The target is UPF0125 protein HNR38_000361, from Gammaproteobacteria: MQVEVAYARPDKQRIVPVKVPEGTTVLEAVKLSGITEVFPEIEPDAIDMGIFGKVVKSPSEQALREGDRIELYRPLKIDPKQARLNRARKKG

The starting antibody Fv has heavy (H:) and light (L:) chains, each numbered sequentially, while target residues carry no prefix: VH: QVQLVQSGAEVKKPGASVKVSCKASGYTFTKDGIHWVRQAPGQGLEWMGYIIHIGGLTKYNEKFRGKATMTSDTSASTAYMELSSLRSDDTAVYYCARLSGSGFSFGYWGQGTTVTVSS VL: DIVMTQSPSTLSASVGDRVTITCKASQDISKYLAWYQQKPGKAPKLLISDASTLQSGVPSRFSGSGSGTEFTLTISSLQPDDFATYFCQQYYTPPPTFGQGTKLEIK

Co-folded model of the target and the binder:
Amino acid sequence: MQVEVAYARPDKQRIVPVKVPEGTTVLEAVKLSGITEVFPEIEPDAIDMGIFGKVVKSPSEQALREGDRIELYRPLKIDPKQARLNRARKKG
Amino acid sequence: QVQLVQSGAEVKKPGASVKVSCKASGYTFTKDGIHWVRQAPGQGLEWMGYIIHIGGLTKYNEKFRGKATMTSDTSASTAYMELSSLRSDDTAVYYCARLSGSGFSFGYWGQGTTVTVSS
Amino acid sequence: DIVMTQSPSTLSASVGDRVTITCKASQDISKYLAWYQQKPGKAPKLLISDASTLQSGVPSRFSGSGSGTEFTLTISSLQPDDFATYFCQQYYTPPPTFGQGTKLEIK
């Protein structure tokens, strides 16, 4: 099935089309999209994700439907030091 | 408690533009997007698109691409929709709406803004 | 786009009647259907989501049923406040689309 992963900043945005198997979750599609290669600041395990303008509570459990657009919500208030700490905690 | 309050009615001539506002309160504005829905006189409802307020991500119904431009001002908790190159068939009530709990149903609506385009 | 077809277009009924409004989808939409009530000059009000889930504050005389391609809204005992136009809406796949409406009029 075909879905989209979208991320926007005030100065630019990208919409990455992704072909995924049926049953693929929101989180899986974001990781398959390669959008973090375009925007390295995206932390898939920490960023809020939405579908159709509504935040998804459990991206790792939410299955996608044909034509869904996943929206990545840039955190406006996260301070840079906390972001570095969050990445360090997830380094495994 | 969630409220969406829209700007007042507008009367425009063909070729003009109009910008409708939708001020939100009672929830975290940056957590959910605002959708726009139109209703022509005596007709049903048509979804026009939505905006995600952080970063300005938009999606338009293809029918309204190039006609509608959706923006927002997070400091004012306000979404905007501008309609360009108005024609008489753009006469309608325009609603802002927000999704509610289950699925993608619209649980919260503004009161509507009537835009009348007449020569 | 998924086409939503409502029937009847207009329904005349009396207070106390049981009324049923039908909505048919042009393809299987599972349970992803909502019902709205709209009074003249007012915004739509969400009554039912996921085909059958009654929204908070909506009277229990309203109920919804169906799945797949055919759905019904039922008002078990019509009240004066229920005379309005009713719309169904699918949200199975973008763009969300609405039925053309059923106007419920007092006889």

Every structure here, and every verdict on whether binding rises, falls or holds, is computed rather than measured.

L:P94, in CDR-L3, rests against the target's F52. Is binding to the target worse or better with L:P94→R?

Result: Neither; predicted binding is about the same. Arginine keeps the F52 contact and forms a salt bridge with D68, but also lies near the positive R65, so attraction and repulsion may cancel. The starting design remains the current lead.

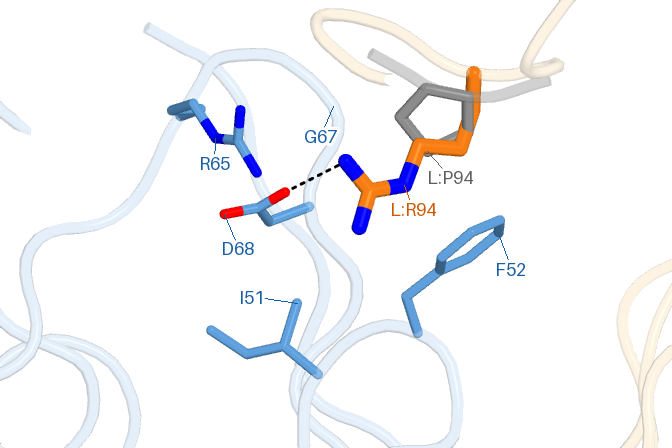
L:P94→R is shown with the old side chain in gray, the new one in orange, and target residues including F52, R65 and D68 in blue. Each close-up shows one of several predicted models, with close polar atoms joined by dashes; only those that persist from model to model count as bonds in the text.

H:I54, in CDR-H2, lies against the target loop residues R74 and L76. What's the likely effect of H:I54→L?

Result: Likely a gain in binding, by the prediction. Leucine keeps both contacts, reaches Y73 and makes a backbone-to-backbone hydrogen bond with R74, although H:K59 loses its salt bridge with E4. Moving the side chain's branch away from the backbone may let the two main chains approach. This candidate becomes the current lead.

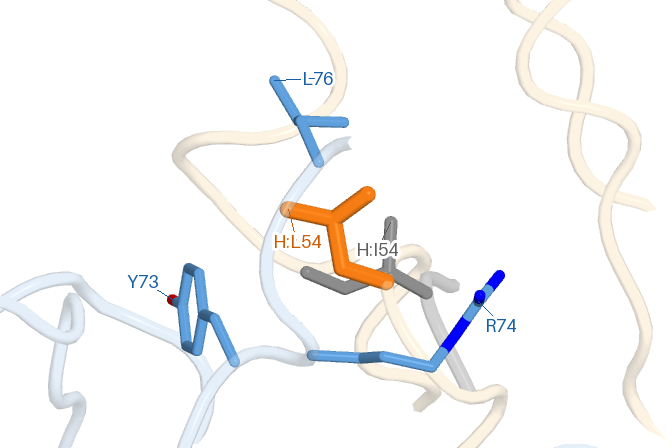
H:I54→L is shown beside target residues Y73, R74 and L76.

Next door, H:G55 only grazes A8, R9, P10 and R74. Does H:G55→W hurt or help binding?

Result: It is predicted to hurt. Tryptophan spreads over A6, Y7, A8, E71 and Y73, but H:I52 loses G53, and H:L54 loses both Y73 and its backbone bond with R74. The large ring seems to make its contacts at its neighbours' expense. Glycine stays.

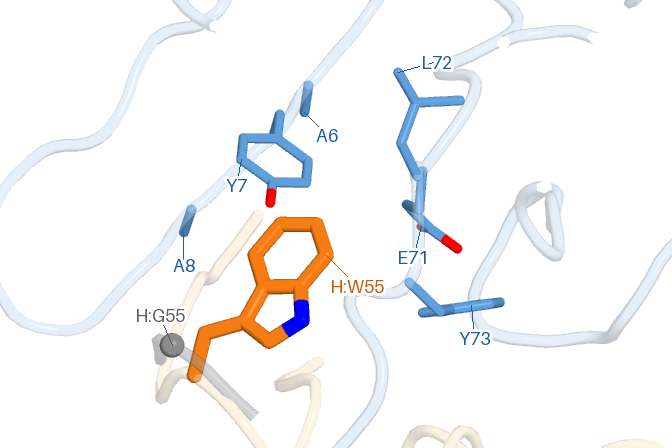
H:G55→W is shown near A6, Y7, A8, E71 and Y73, with the old binder overlaid on the new pose.

H:L57, also in CDR-H2, covers A6, A8, Q13 and E71 on the target's strands. Gain, loss or no change from H:L57→K?

Result: A large predicted loss. Lysine forms a salt bridge with E71 but gives up the leucine's packing. Despite some new contacts elsewhere, hydrogen bonds disappear between H:Y50 and E71, H:H35 and F52, and H:K31 and Y73. A charge pair apparently cannot replace nonpolar cover over the alanines, and leucine stays.

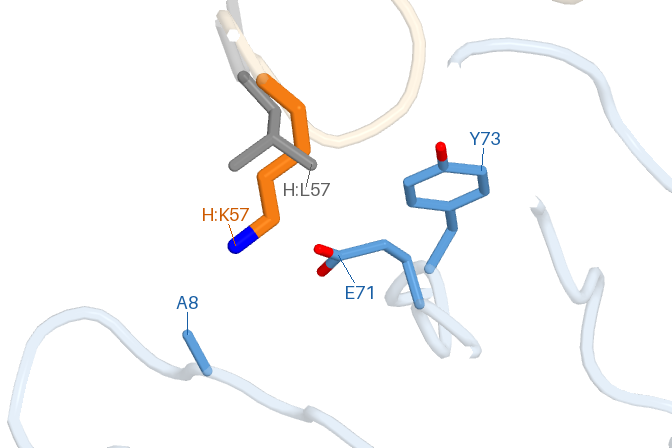
H:L57→K is shown near A8, E71 and Y73, with the old binder overlaid on the new pose.

Suppose that same leucine, on A6, A8, Q13 and E71, becomes aromatic. Would you keep the H:L57→F candidate or drop it?

Result: Drop it; predicted binding suffers. Phenylalanine holds A6 and E71 but misses A8 and Q13. H:F104 picks up R65, while backbone hydrogen bonds from H:K31 to Y73 and H:L54 to R74 are lost. This patch probably needs leucine's shape as well as its hydrophobicity.

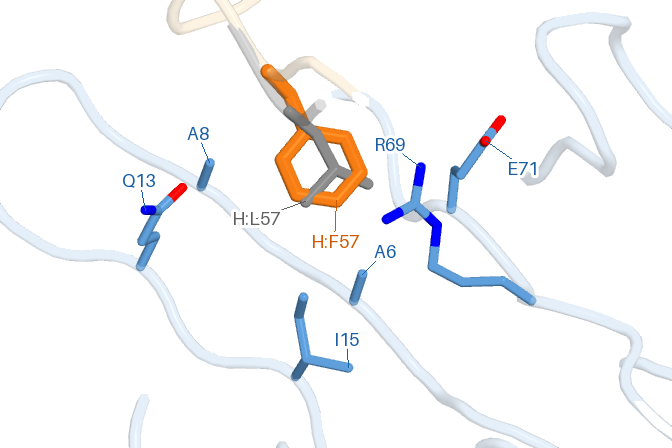
H:L57→F is shown with target residues including A6, A8, Q13 and E71.

H:Y50, in CDR-H2, presses against F52, G53 and E71, and hydrogen bonds to E71. Is binding worse or better with H:Y50→I?

Result: Far worse in the prediction. The modelled complex is too uncertain to read new contacts from. Isoleucine has neither the broad ring nor the hydroxyl, so it plausibly gives up packing and a polar anchor together. Tyrosine stays.

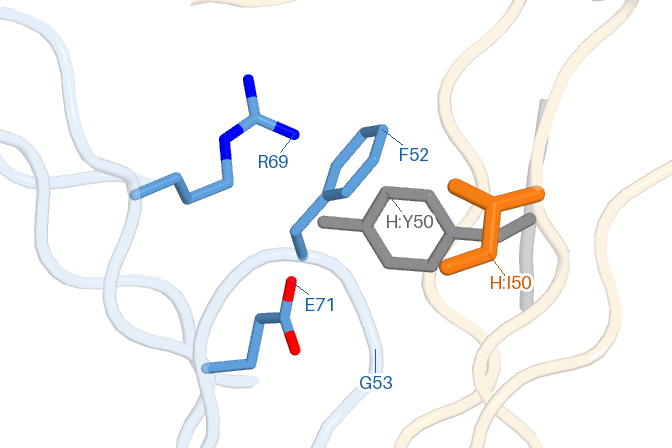
H:Y50→I is shown with target residues F52, G53, R69 and E71.

H:D32, in CDR-H1, makes only glancing contact with G53, K54, V55 and Y73. What's the likely effect of H:D32→Y?

Result: A gain in binding is expected. Tyrosine settles against K54, while neighbouring H:K31 trades its hydrogen bond to Y73 for packing and a main-chain hydrogen bond with V55. Aspartate might look the natural partner for lysine, but lysine also has a long hydrocarbon stem, which may suit a ring. The current lead now carries H:Y32 and H:L54.

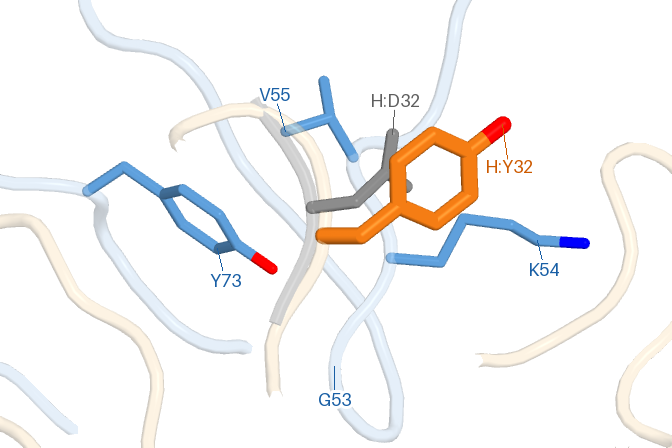
H:D32→Y is shown beside target residues G53, K54, V55 and Y73.

Back in CDR-H2, H:I52 sits against E71 and Y73. Does H:I52→L hurt or help binding?

Result: It hurts predicted binding badly. Leucine keeps both contacts and adds G53, but H:L54 loses Y73 and its backbone bond with R74. Isoleucine's branching may help shape this loop, though the contacts hardly explain so large a drop. Isoleucine stays.

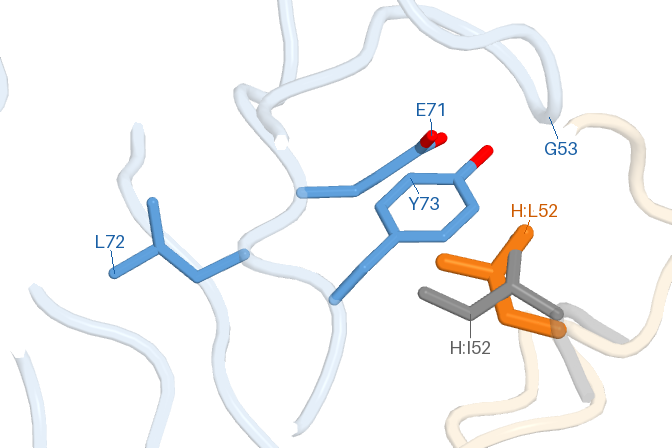
H:I52→L is shown with target residues G53, E71, L72 and Y73.

H:L54 touches Y73, R74 and L76, with its backbone bonded to that of R74. Gain, loss or no change from H:L54→I, now that H:Y32 is present?

Result: A computed loss. Isoleucine holds R74 and L76 but lets go of Y73 and the hydrogen bond. This mirrors the earlier comparison and supports the idea that those interactions give leucine its advantage. The current lead keeps H:L54.

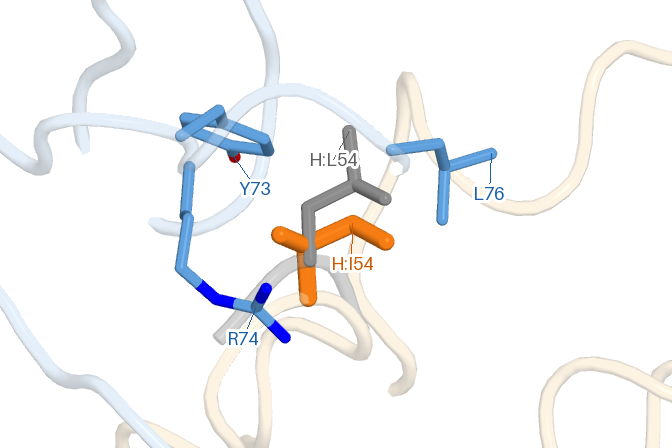
H:L54→I is shown beside target residues Y73, R74 and L76.

In the current lead, L:P94 has no consistent contact with the target. Would you keep the L:P94→A candidate or drop it?

Result: Either way; predicted binding hardly shifts. Alanine finds no lasting partner either, suggesting that the interface depends little on this side chain. Proline is carried forward.

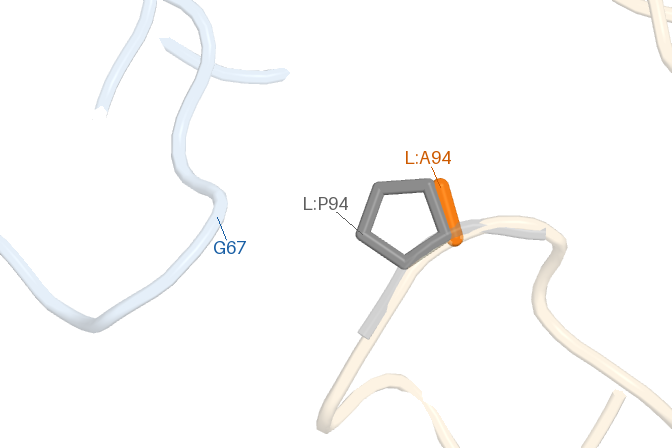
L:P94→A is shown with target residue G67.

H:F104, in CDR-H3, nestles against the target loop at I51, F52 and K54. Is binding worse or better with H:F104→Y?

Result: Better, as modelled. The ring keeps the same partners, and L:Y92 gains a backbone hydrogen bond to R65. The added hydroxyl shows no bond of its own to the target, so the benefit may be indirect, and the contacts leave its cause open. H:Y104 joins the current lead.

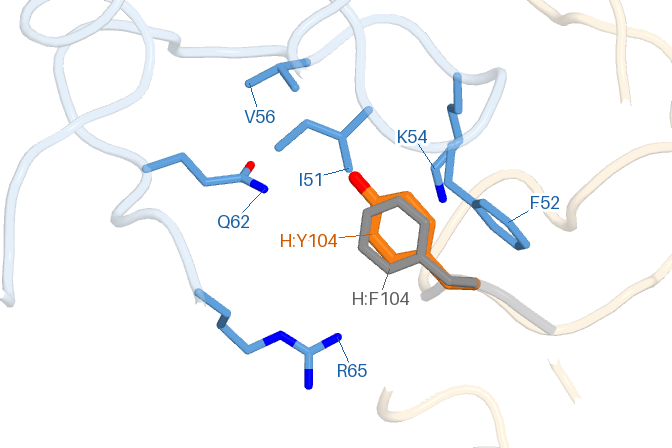
H:F104→Y is shown among target residues I51, F52, K54, V56, Q62 and R65.

With H:Y104 in place, L:P94 still lacks a steady partner on the target. What's the likely effect of L:P94→R in this setting?

Result: Likely no real change in computed binding. Arginine again touches F52 and pairs with D68 while sitting close to R65, and H:L57 loses Q13. A salt bridge beside a like charge seems to offer little net benefit. The current lead stands.

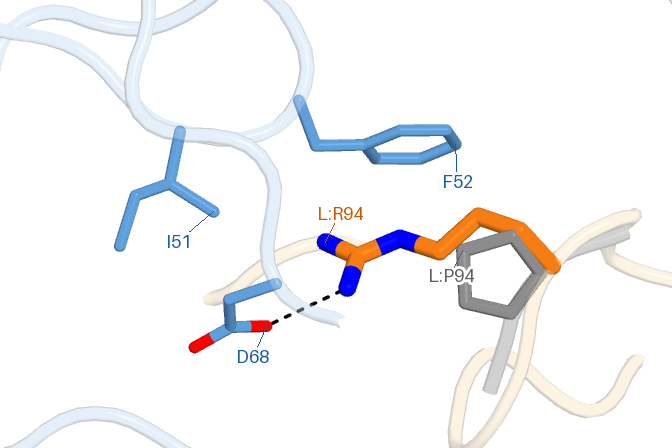
L:P94→R is shown with target residues I51, F52 and D68.

H:H35, in CDR-H1, leans on F52 and hydrogen bonds to its backbone. Does H:H35→V hurt or help binding?

Result: It is predicted to hurt severely, and no reliable arrangement of the complex emerges. Valine is shorter and its side chain cannot hydrogen bond, so it probably fails to hold F52 as histidine does. Histidine stays.

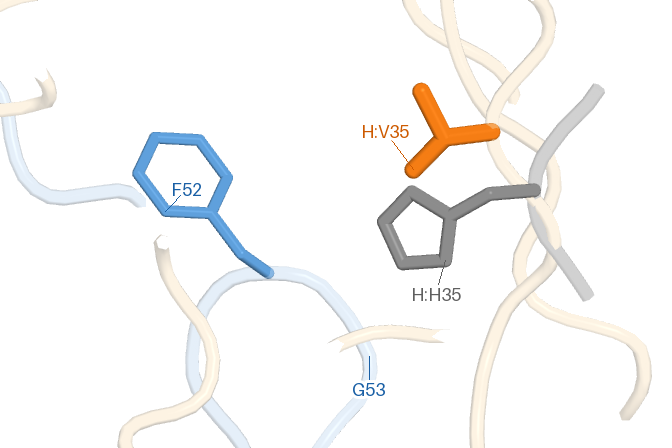
H:H35→V is shown with target residues F52 and G53.

In CDR-H2, H:G55 now just brushes A8, R9 and R74. Gain, loss or no change from H:G55→I?

Result: A predicted loss. Isoleucine contacts A8 and R74, but H:L54 stops packing against Y73 and R74, and its main-chain pairing with R74 gives way to a different hydrogen bond to that residue. As with tryptophan, added bulk appears to unsettle the neighbour. Glycine is retained.

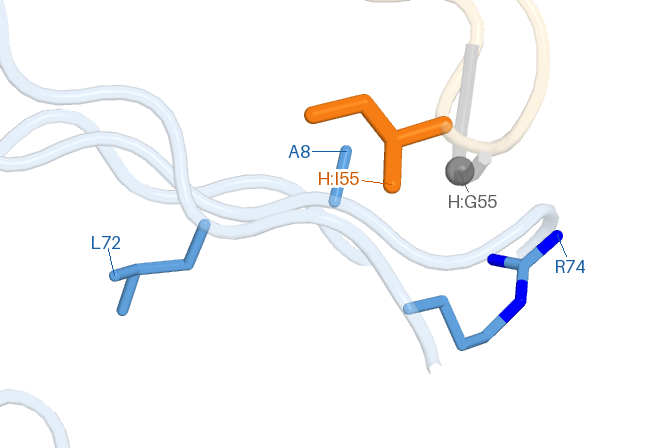
H:G55→I is shown beside target residues A8, L72 and R74.

H:G33, in CDR-H1, hydrogen bonds backbone to backbone with the target's G53. Would you keep the H:G33→Q candidate or drop it?

Result: Drop it; predicted binding suffers greatly. The binder cannot be placed with confidence, so its new contacts are unknown. Facing glycines let main chains come very close, and there is probably no room for a glutamine.

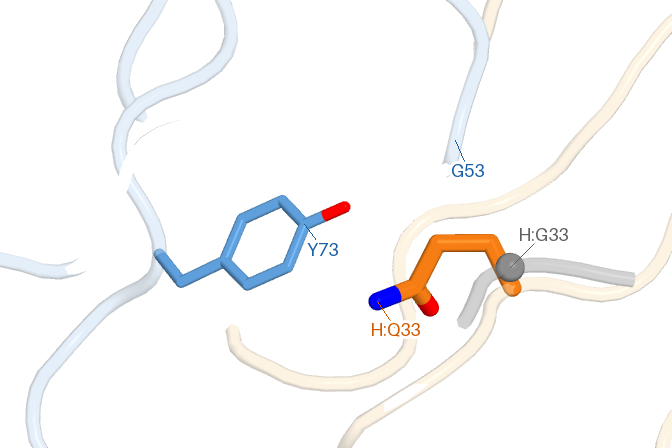
H:G33→Q is shown with target residues G53 and Y73.

H:L57 still covers A6, A8, Q13 and E71. With H:Y32 and H:Y104 both present, is binding worse or better with H:L57→K?

Result: Far worse, by the prediction. The binder shifts on the target, and lysine lies against Y73 instead. H:Y50 and H:I52 lose their packing against E71, and H:L54 touches D48 but loses its backbone bond with R74. Both lysine candidates give up the alanine patch, which is the likely common cause. Leucine stays.

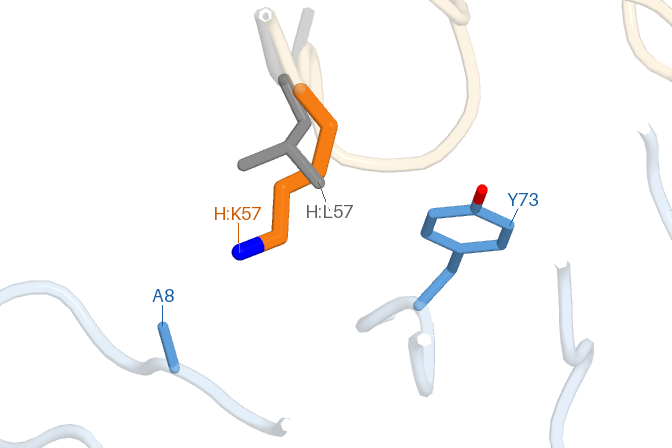
H:L57→K is shown near A8 and Y73, with the old binder overlaid on the new pose.

The best candidate overall carries the mutations H:I54→L, H:D32→Y and H:F104→Y. It is predicted to bind far better than the start, and its interface is modelled with confidence.

Its sequence is: VH: QVQLVQSGAEVKKPGASVKVSCKASGYTFTKYGIHWVRQAPGQGLEWMGYIIHLGGLTKYNEKFRGKATMTSDTSASTAYMELSSLRSDDTAVYYCARLSGSGYSFGYWGQGTTVTVSS VL: DIVMTQSPSTLSASVGDRVTITCKASQDISKYLAWYQQKPGKAPKLLISDASTLQSGVPSRFSGSGSGTEFTLTISSLQPDDFATYFCQQYYTPPPTFGQGTKLEIK

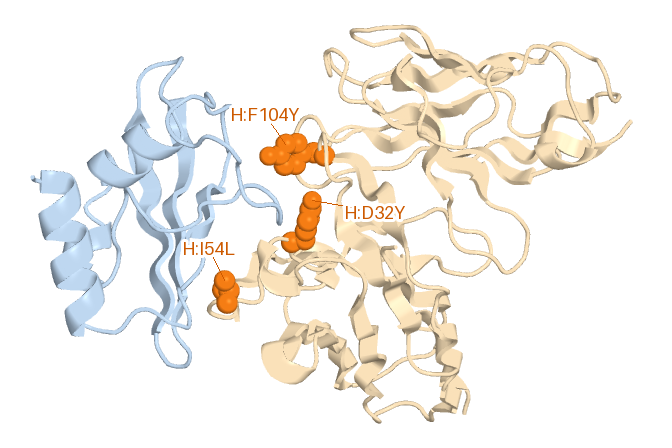
The whole final complex is shown with the target in pale blue, the binder in pale orange, and side chains that differ from the start as orange spheres.

So what does this target want from a binder? The predictions favor a close fit, mostly from the heavy chain, around the target loop from I51 to V55. That means glycine at H:33 for the backbone approach to G53, histidine at H:35 to pack and hydrogen bond with F52, and tyrosine at H:50 to cover F52 and G53 while bonding to E71. Around K54, they prefer tyrosine to aspartate at H:32 and to phenylalanine at H:104.

On the neighbouring strands and the loop from Y73 to L76, the predictions favor aliphatic side chains of particular shapes: isoleucine at H:52, leucine at H:54 with its backbone paired to R74, and leucine at H:57 over A6 and A8, with glycine at H:55 leaving them room. L:94 accepts proline, alanine or arginine about equally.

The predictions argue against bulk at either glycine, aliphatic replacements for the hydrogen-bonding rings at H:35 and H:50, lysine or phenylalanine at H:57, and treating leucine and isoleucine as interchangeable. They favor new contacts that leave the close fit of the surrounding loops intact.